Mutations in a minibinder for 3-dehydroquinate dehydratase

The starting design is an 83-residue minibinder whose three helices lie against a largely helical surface of 3-dehydroquinate dehydratase from Streptococcus pyogenes serotype M2. However plausible, all structures and binding effects here are computed, not measured.

Target sequence: MRIVAPVMPRHFDEAQAIDISKYEDVNLIEWRADFLPKDEIVAVAPAIFEKFAGKEIIFTLRTVQEGGNITLSSQEYVDIIKEINAIYNPDYIDFEYFTHKSVFQEMLDFPNLILSYHNFEETPENLMEAFSEMTKLAPRVVKIAVMPQSEQDVLDLMNYTRGFKTLNPEQEFATISMGKLGRLSRFAGDVIGSSWTYVSLDHVSGPGQVTLNDMKRIIEVLEMDISN

Starting design: SELEIFMELYGAMNDLFKQLMKIIMKALKKRDKIVAGDFDDREEKVDNFFTPEDRKELRKIFKKLLKIEAEYFKKFKEYAENN

The predicted pose of the binder on its target:
């Protein structure tokens, strides 16, 4: 189980002031660059890659279509990704596959892609087809995050992950049934075949939110039971 | 077909995932009460997310899931070799 923690500076000064001691227990961070104006991303990048030297870094430019904070054309999106990759060579690049499919051809020679799909409204009826299409591309990670409207939606996400992982044992998955209803999917990675999970460090909005400490404690209990 | 094997795996695991969901959501309800301050001694209560009975049941569920996964991994491999 790999745990991903977000880094979300909103301004140059905030990025310079990041307290890296908060990330001491995390080996993999996701730089959510979409919290910055597009013209500040390249200027902020040195601070991120210097401060988090020694950790693995995901470059993520989460566009508004996928629930993020930045509005970009697909060409602007891919051009920024290419610039960051050429200069800093992040360990992983998140690519919003369906939203930016028209420019995906420009990413074919990047071996470190996390292909991602987010649906903050529902778990779509064609979820299995999304898994199939993204898995056939054999990216570094297939990331699928969908909002459940029922218990059955959570079970579909878990069963599809298990099926596609068993069929494709070398493929890594990061699959999430969102919201309070889907919390099980964030802990069950070892049994469903989702080896990557995303946590919150600094965002506490209410009961039921999963923090890094809660994630570690629950995973320890589950892993201790398996190892015995 | 490959899809038939996939849906057989789904059917074989679905009830076990439901059982897992029940146990884990029960533990998360205990955690939610501790965070909300429903208990006087938060530090001691956090380590008791799962009862001994729940841990034993989780172990049974995980063993069954691992056995089913190994069976269907073999079925997928045999299908790929013959098609």
């Amino acid at each position: 189980m790999r745990i991903v923690a977000p880094v979300m500076p909103r301004h140059f000064d905030e990025a310079q002031a990041i307290d890296i001691s908060k990330y001491e227990d995390v080996n993999l961070i996701e730089w959510r660059a979409d919290f910055l104006p597009k013209d500040e991303i390249v200027a902020v990048a040195p601070a991120i890659f210097e401060k988090f030297a020694g950790k693995e870094i995901i470059f993520t430019l989460r566009t508004v279509q996928e629930g993020g904070n930045i509005t970009l054309s697909s060409q602007e999106y891919v051009d920024i990704i290419k610039e960051i990759n050429a200069i800093y060579n992040p360990d992983y690049i998140d690519f919003e596959y369906f939203t930016h499919k028209s420019v995906f051809q420009e990413m074919l020679d990047f071996p470190n892609l996390i292909l991602s799909y987010h649906n903050f409204e529902e778990t779509p009826e064609n979820l299995m087809e999304a898994f199939s299409e993204m898995t056939k591309l054999a990216p570094r990670v297939v990331k699928i995050a969908v909002m459940p409207q029922s218990e059955q939606d959570v079970l579909d996400l878990m069963n599809y992950t298990r099926g596609f992982k068993t069929l494709n044992p070398e493929q890594e998955f990061a699959t999430i049934s969102m919201g309070k209803l889907g919390r099980l999917s964030r802990f069950a990675g070892d049994v469903i075949g989702s080896s990557w999970t995303y946590v919150s460090l600094d965002h506490v909005s209410g009961p039921g939110q999963v923090t890094l400490n809660d994630m570690k404690r629950i995973i320890e209990v589950l892993e201790m039971d398996i190892s015995n | 077909s490959e899809l038939e094997i996939f849906m057989e795996l789904y059917g074989a695991m679905n009830d076990l995932f439901k059982q897992l969901m029940k146990i884990i959501m029960k533990a998360l309800k205990k955690r939610d009460k501790i965070v909300a301050g429903d208990f006087d001694d938060r530090e001691e209560k956090v380590d008791n997310f799962f009862t001994p009975e729940d841990r034993k049941e989780l172990r049974k569920i995980f063993k069954k899931l691992l056995k089913i996964e190994a069976e269907y991994f073999k079925k997928f491999k045999e299908y790929a070799e013959n098609n």

Residues numbered up to 83 below are the binder's; higher numbers are the target's. Helix 1 supplies most of the interface: F6 rests against target Y160 and F164, Y10 hydrogen-bonds to Q152 and D156, and F17 meets M158 and I192. Helix 2 and the following loop reach target R217, I218 and V221, while helix 3 covers V191 and T166 and pairs E69 with R162. Each candidate is made from, and compared with, the best design so far.

1. Q: Does I to F at position 24 give this binder better affinity than the starting design has? A: Yes, better predicted affinity. In helix 1, the isoleucine touches target L184 and L222; the phenylalanine touches L184, F187 and I218. The larger ring probably fills this hydrophobic patch more fully. F24 is carried forward.

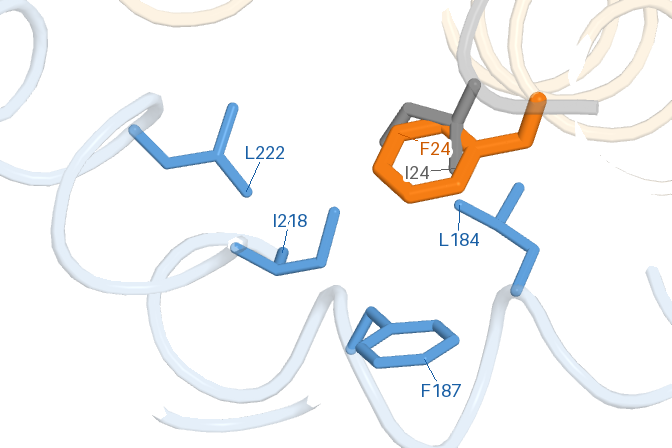
I to F at position 24, with the old side chain gray, the new one orange, and target L184, F187, I218 and L222 blue. Only one of the repeated predictions is pictured each time, with dashes for its possible hydrogen bonds; a bond that most other predictions lack is treated as absent in the text.

2. Q: What does K to E at position 45 do to the interaction? A: Nothing notable; the modelled interaction holds. The helix 2 lysine only grazes target R217, and the glutamate finds no lasting partner, which may be why reversing the charge matters so little. K45 stays.

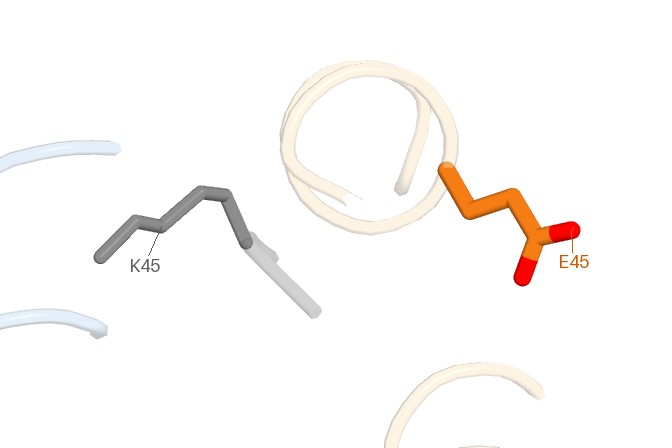
K to E at position 45, with the old binder laid onto the new pose and no target residue near enough to draw.

3. Q: Is E to D at position 43, together with R to K at position 55, enhancing, neutral or detrimental for affinity? A: Slightly enhancing, by prediction. Neither acid at position 43, in helix 2, holds a contact here, and both bases at position 55, in helix 3, lie against target V221. These contacts do not explain the gain, and neither mutation can be credited alone. Both are kept.

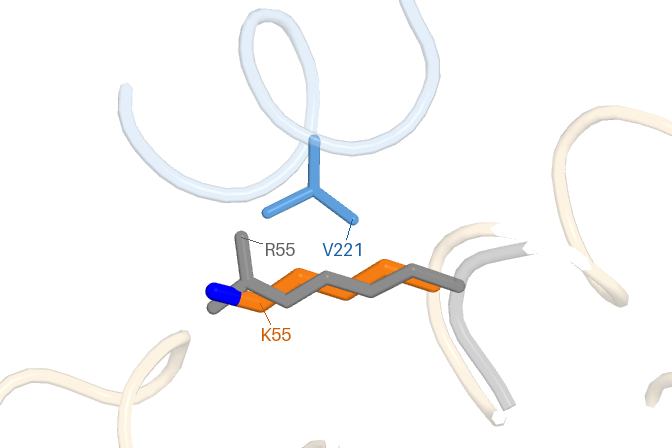
R to K at position 55, beside target V221.

4. Q: Could you tell me whether L to M at position 9, with F to I at position 62, is likely to hurt the interaction? A: No, it is predicted to stay about the same. In helix 1, M9 keeps target R162 and T166 and adds G163. In helix 3, the smaller I62 keeps V191 and L222 but loses A188 and M224. Gain and loss may cancel, or both may be minor. Neither mutation is kept.

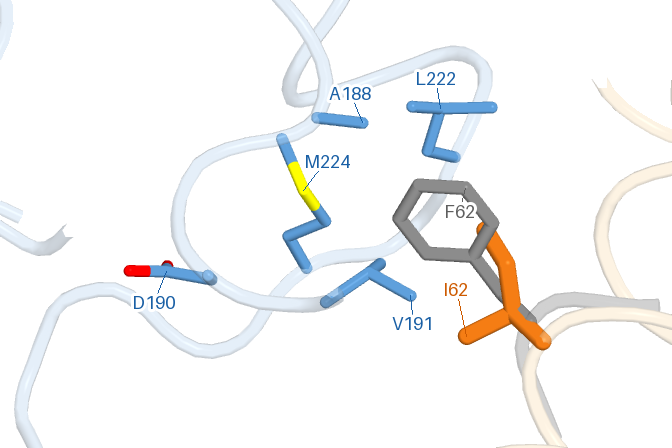
F to I at position 62, among target A188, D190, V191, L222 and M224.

5. Q: True or false: R to K at position 59 would favor binding. A: False; predicted binding is essentially unaffected. The helix 3 arginine hydrogen-bonds to the backbone of target V221, touches L222 and forms a salt bridge with E223. Lysine instead lies against D225, and a new salt bridge from binder K63 to D225 may compensate. R59 stays.

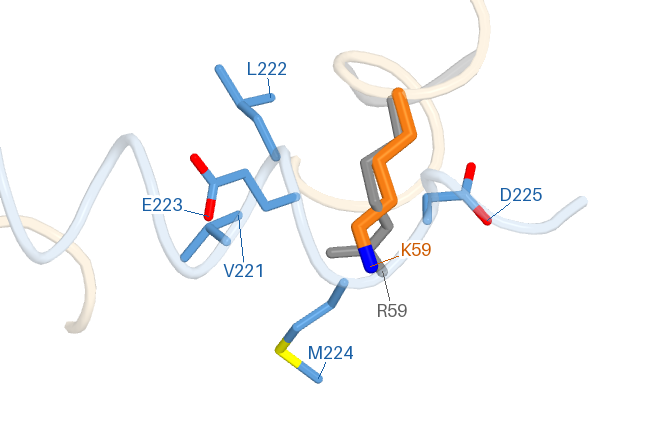
R to K at position 59, with target V221, L222, E223, M224 and D225.

6. Q: What are M to H at position 21, L to F at position 28, R to Y at position 31 and F to I at position 62 together likely to do to binding? A: Likely nothing, the prediction says. In helix 1, H21 trades methionine's packing against target V154 and L155 for L184, and hydrogen-bonds to E151 and the L181 backbone. F28 extends from R183 to F187 and I218, and Y31 replaces a salt bridge to D214 with a hydrogen bond. I62 loses A188, L222 and M224 while gaining I226, possibly offsetting any benefit. None is kept.

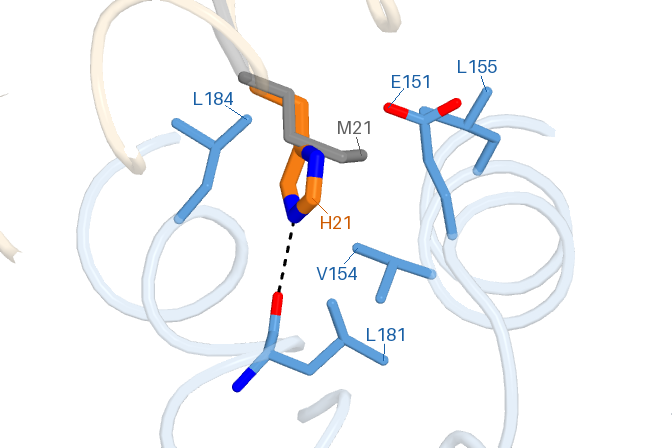
M to H at position 21, with target E151, V154, L155, L181 and L184.

7. Q: Does L to F at position 28, with R to K at position 59, give better affinity than the best design so far? A: No, about equal computed affinity. F28 adds target F187 to leucine's contact with R183. K59 retains the E223 salt bridge but loses the V221 hydrogen bond and the L222 contact. The exchange appears even, and the pair is dropped.

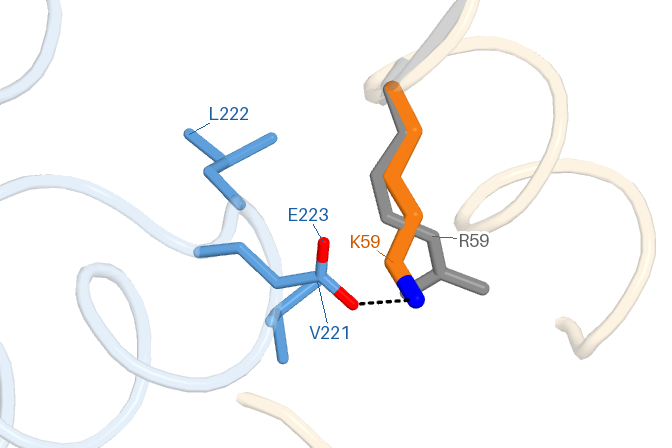
R to K at position 59, near target V221, L222 and E223.

8. Q: What do F to Y at position 24 and E to N at position 69 do to the interaction? A: They loosen the modelled interaction greatly. Y24 keeps target L184 and F187 but leaves I218 for R183 and K180, hydrogen-bonding to the K180 backbone. In helix 3, N69 hydrogen-bonds to R162 and the V191 backbone, but lacks glutamate's salt bridge to R162 and hydrogen bond to T166. A hydroxyl in a greasy patch, the missing charge, or both could be responsible. F24 and E69 stay.

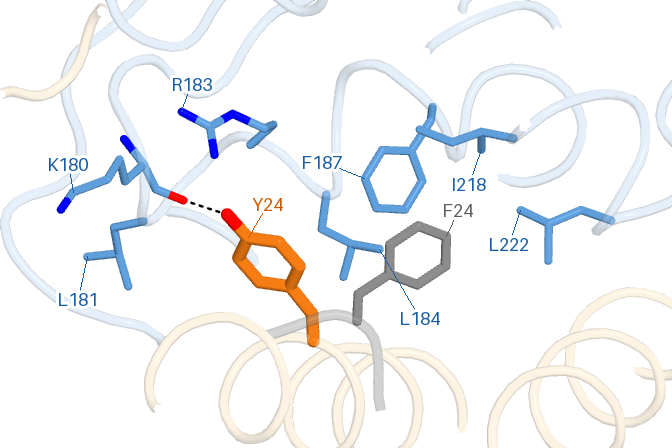
F to Y at position 24, with target K180, L181, R183, L184, F187, I218 and L222.

9. Q: How would you classify N to H at position 14: enhancing, neutral or detrimental? A: Neutral for predicted affinity. This helix 1 position gives up a hydrogen bond to target N159 and leans on L155 instead, apparently a fair trade. N14 stays.

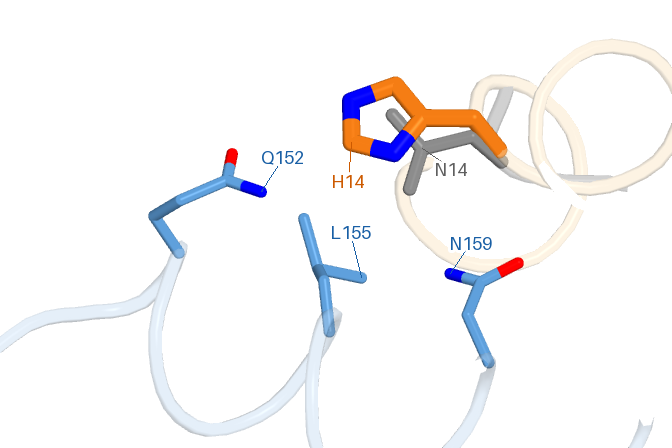
N to H at position 14, near target Q152, L155 and N159.

10. Q: Could you say whether L to M at position 28, with L to I at position 58, is likely to hurt the interaction? A: No, it is expected to stay much the same. M28 keeps target R183 and also reaches I218, while in helix 3, I58 only brushes the L222 that leucine rests against. These modest hydrophobic swaps seem to change little overall, and neither is kept.

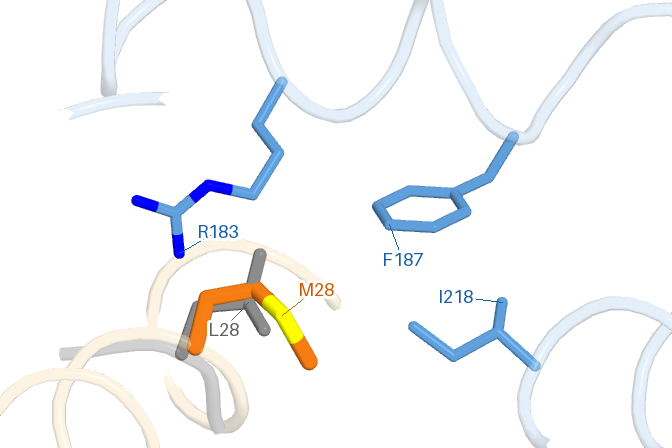
L to M at position 28, with target R183, F187 and I218.

11. Q: True or false: M to H at position 21, L to F at position 28, R to Y at position 31 and L to I at position 58 would together favor binding. A: True, by prediction. Where methionine only packs, H21 hydrogen-bonds to target E151 and the L181 backbone. F28 adds F187 and I218, Y31 trades the D214 salt bridge for a hydrogen bond and packing against D214 and I218, and I58 draws back from L222. Candidate 6 shares the helix 1 mutations, so retaining F62, introducing I58, or both seem to matter in this setting. All four are carried forward.

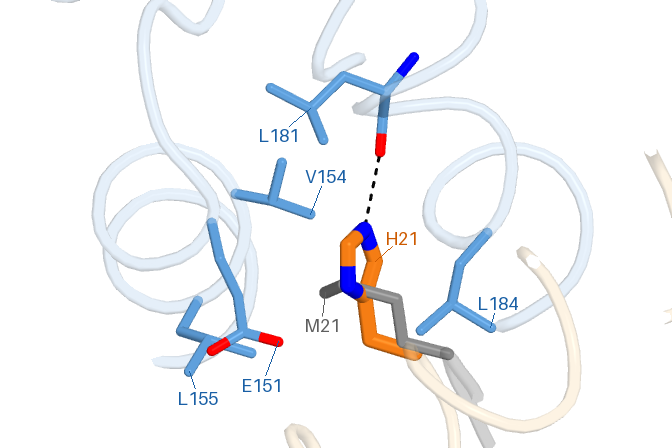
M to H at position 21, among target E151, V154, L155, L181 and L184.

12. Q: What is K to W at position 55 likely to do to binding? A: Diminish it, according to the prediction. Tryptophan adds target L222 to lysine's contact with V221, but salt bridges from binder D32 to K180 and binder R42 to D214 disappear. The bulky ring may shift the binder's seating at their expense. K55 stays.

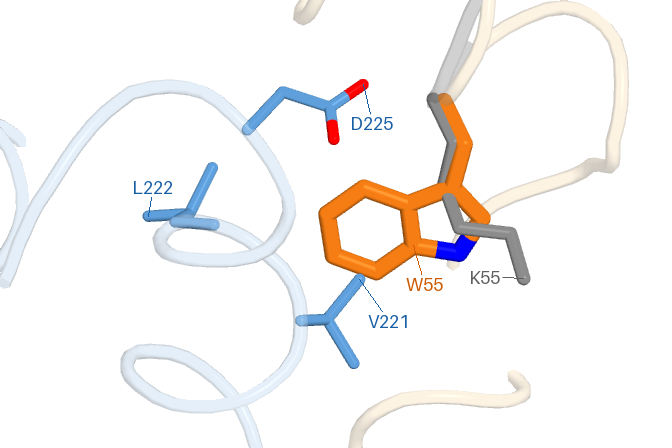
K to W at position 55, beside target V221, L222 and D225.

13. Q: Does N to M at position 14 give better affinity than the best design so far? A: No, about equal predicted affinity. Like histidine, methionine exchanges the hydrogen bond to target N159 for contact with L155, suggesting that either serves here. N14 stays.

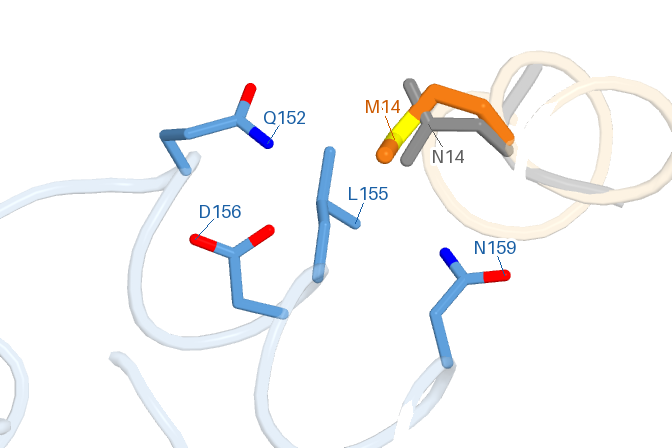
N to M at position 14, with target Q152, L155, D156 and N159.

14. Q: What do K to N at position 18 and F to Q at position 76 do to the interaction? A: Nothing notable; the computed interaction holds. In helix 1, N18 loses the salt bridge to target E151 but keeps L155. In helix 3, Q76 touches T166 and L167 just as phenylalanine does. The retained packing may be enough. Neither mutation is kept.

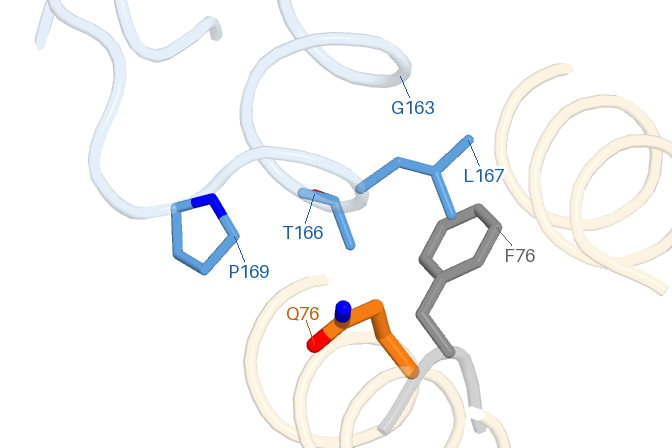
F to Q at position 76, near target G163, T166, L167 and P169.

15. Q: Is D to Y at position 43, with D to E at position 47, enhancing, neutral or detrimental? A: Detrimental to predicted affinity. In the best design so far, both helix 2 aspartates form salt bridges with target R217. Y43 still touches R217, with a backbone hydrogen bond, and also hydrogen-bonds to N213, but it has no charge; E47 merely skims V221. Losing both bridges, plus that from binder R42 to D214, is the likely cost. The aspartates stay.

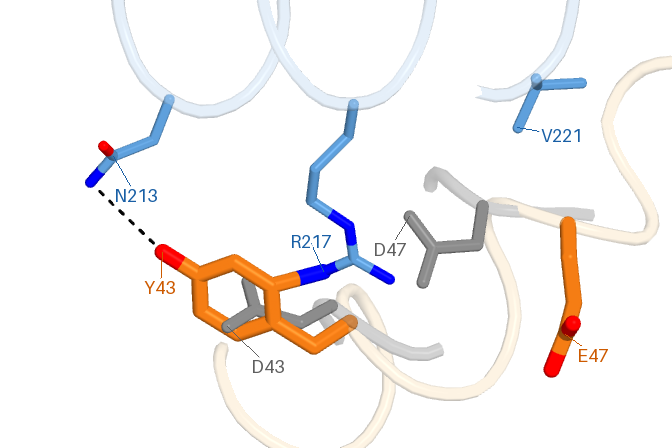
D to Y at position 43 and D to E at position 47, with target N213, R217 and V221.

The best design overall is candidate 11, predicted to bind far better than the start, with a confidently modelled interface. It differs from the start by H21, F24, F28, Y31, D43, K55 and I58.

Final design: SELEIFMELYGAMNDLFKQLHKIFMKAFKKYDKIVAGDFDDRDEKVDNFFTPEDKKEIRKIFKKLLKIEAEYFKKFKEYAENN

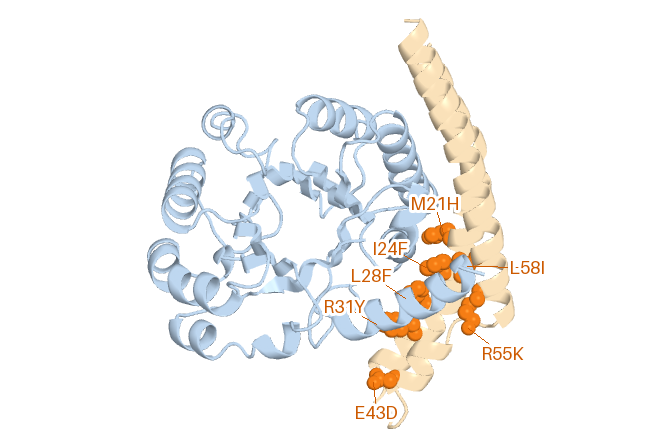
The final complex, with the target pale blue, the binder pale orange and side chains that differ from the start as orange spheres.

What does this target want from a binder? The predictions favor hydrophobic rings over target L184, F187 and I218. Phenylalanine at binder position 24 helps by itself, while F28 and the hydrogen-bonding H21 and Y31 are supported only as a group, alongside I58 and F62. Binder F6, Y10 and F17 carry the other end of helix 1's interface, though their importance is untested.

Around this packing, the predictions favor acids facing the target's basic residues: D32 by K180 and R183, D43 and D47 by R217, and E69 by R162. Position 14 accepts asparagine, histidine or methionine, and positions 18, 45, 59 and 76 tolerate the mutations tried. What they disfavor is tryptophan at 55, tyrosine at 24 combined with asparagine at 69, and tyrosine at 43 combined with glutamate at 47, each of which gains contacts while giving up at least one salt bridge.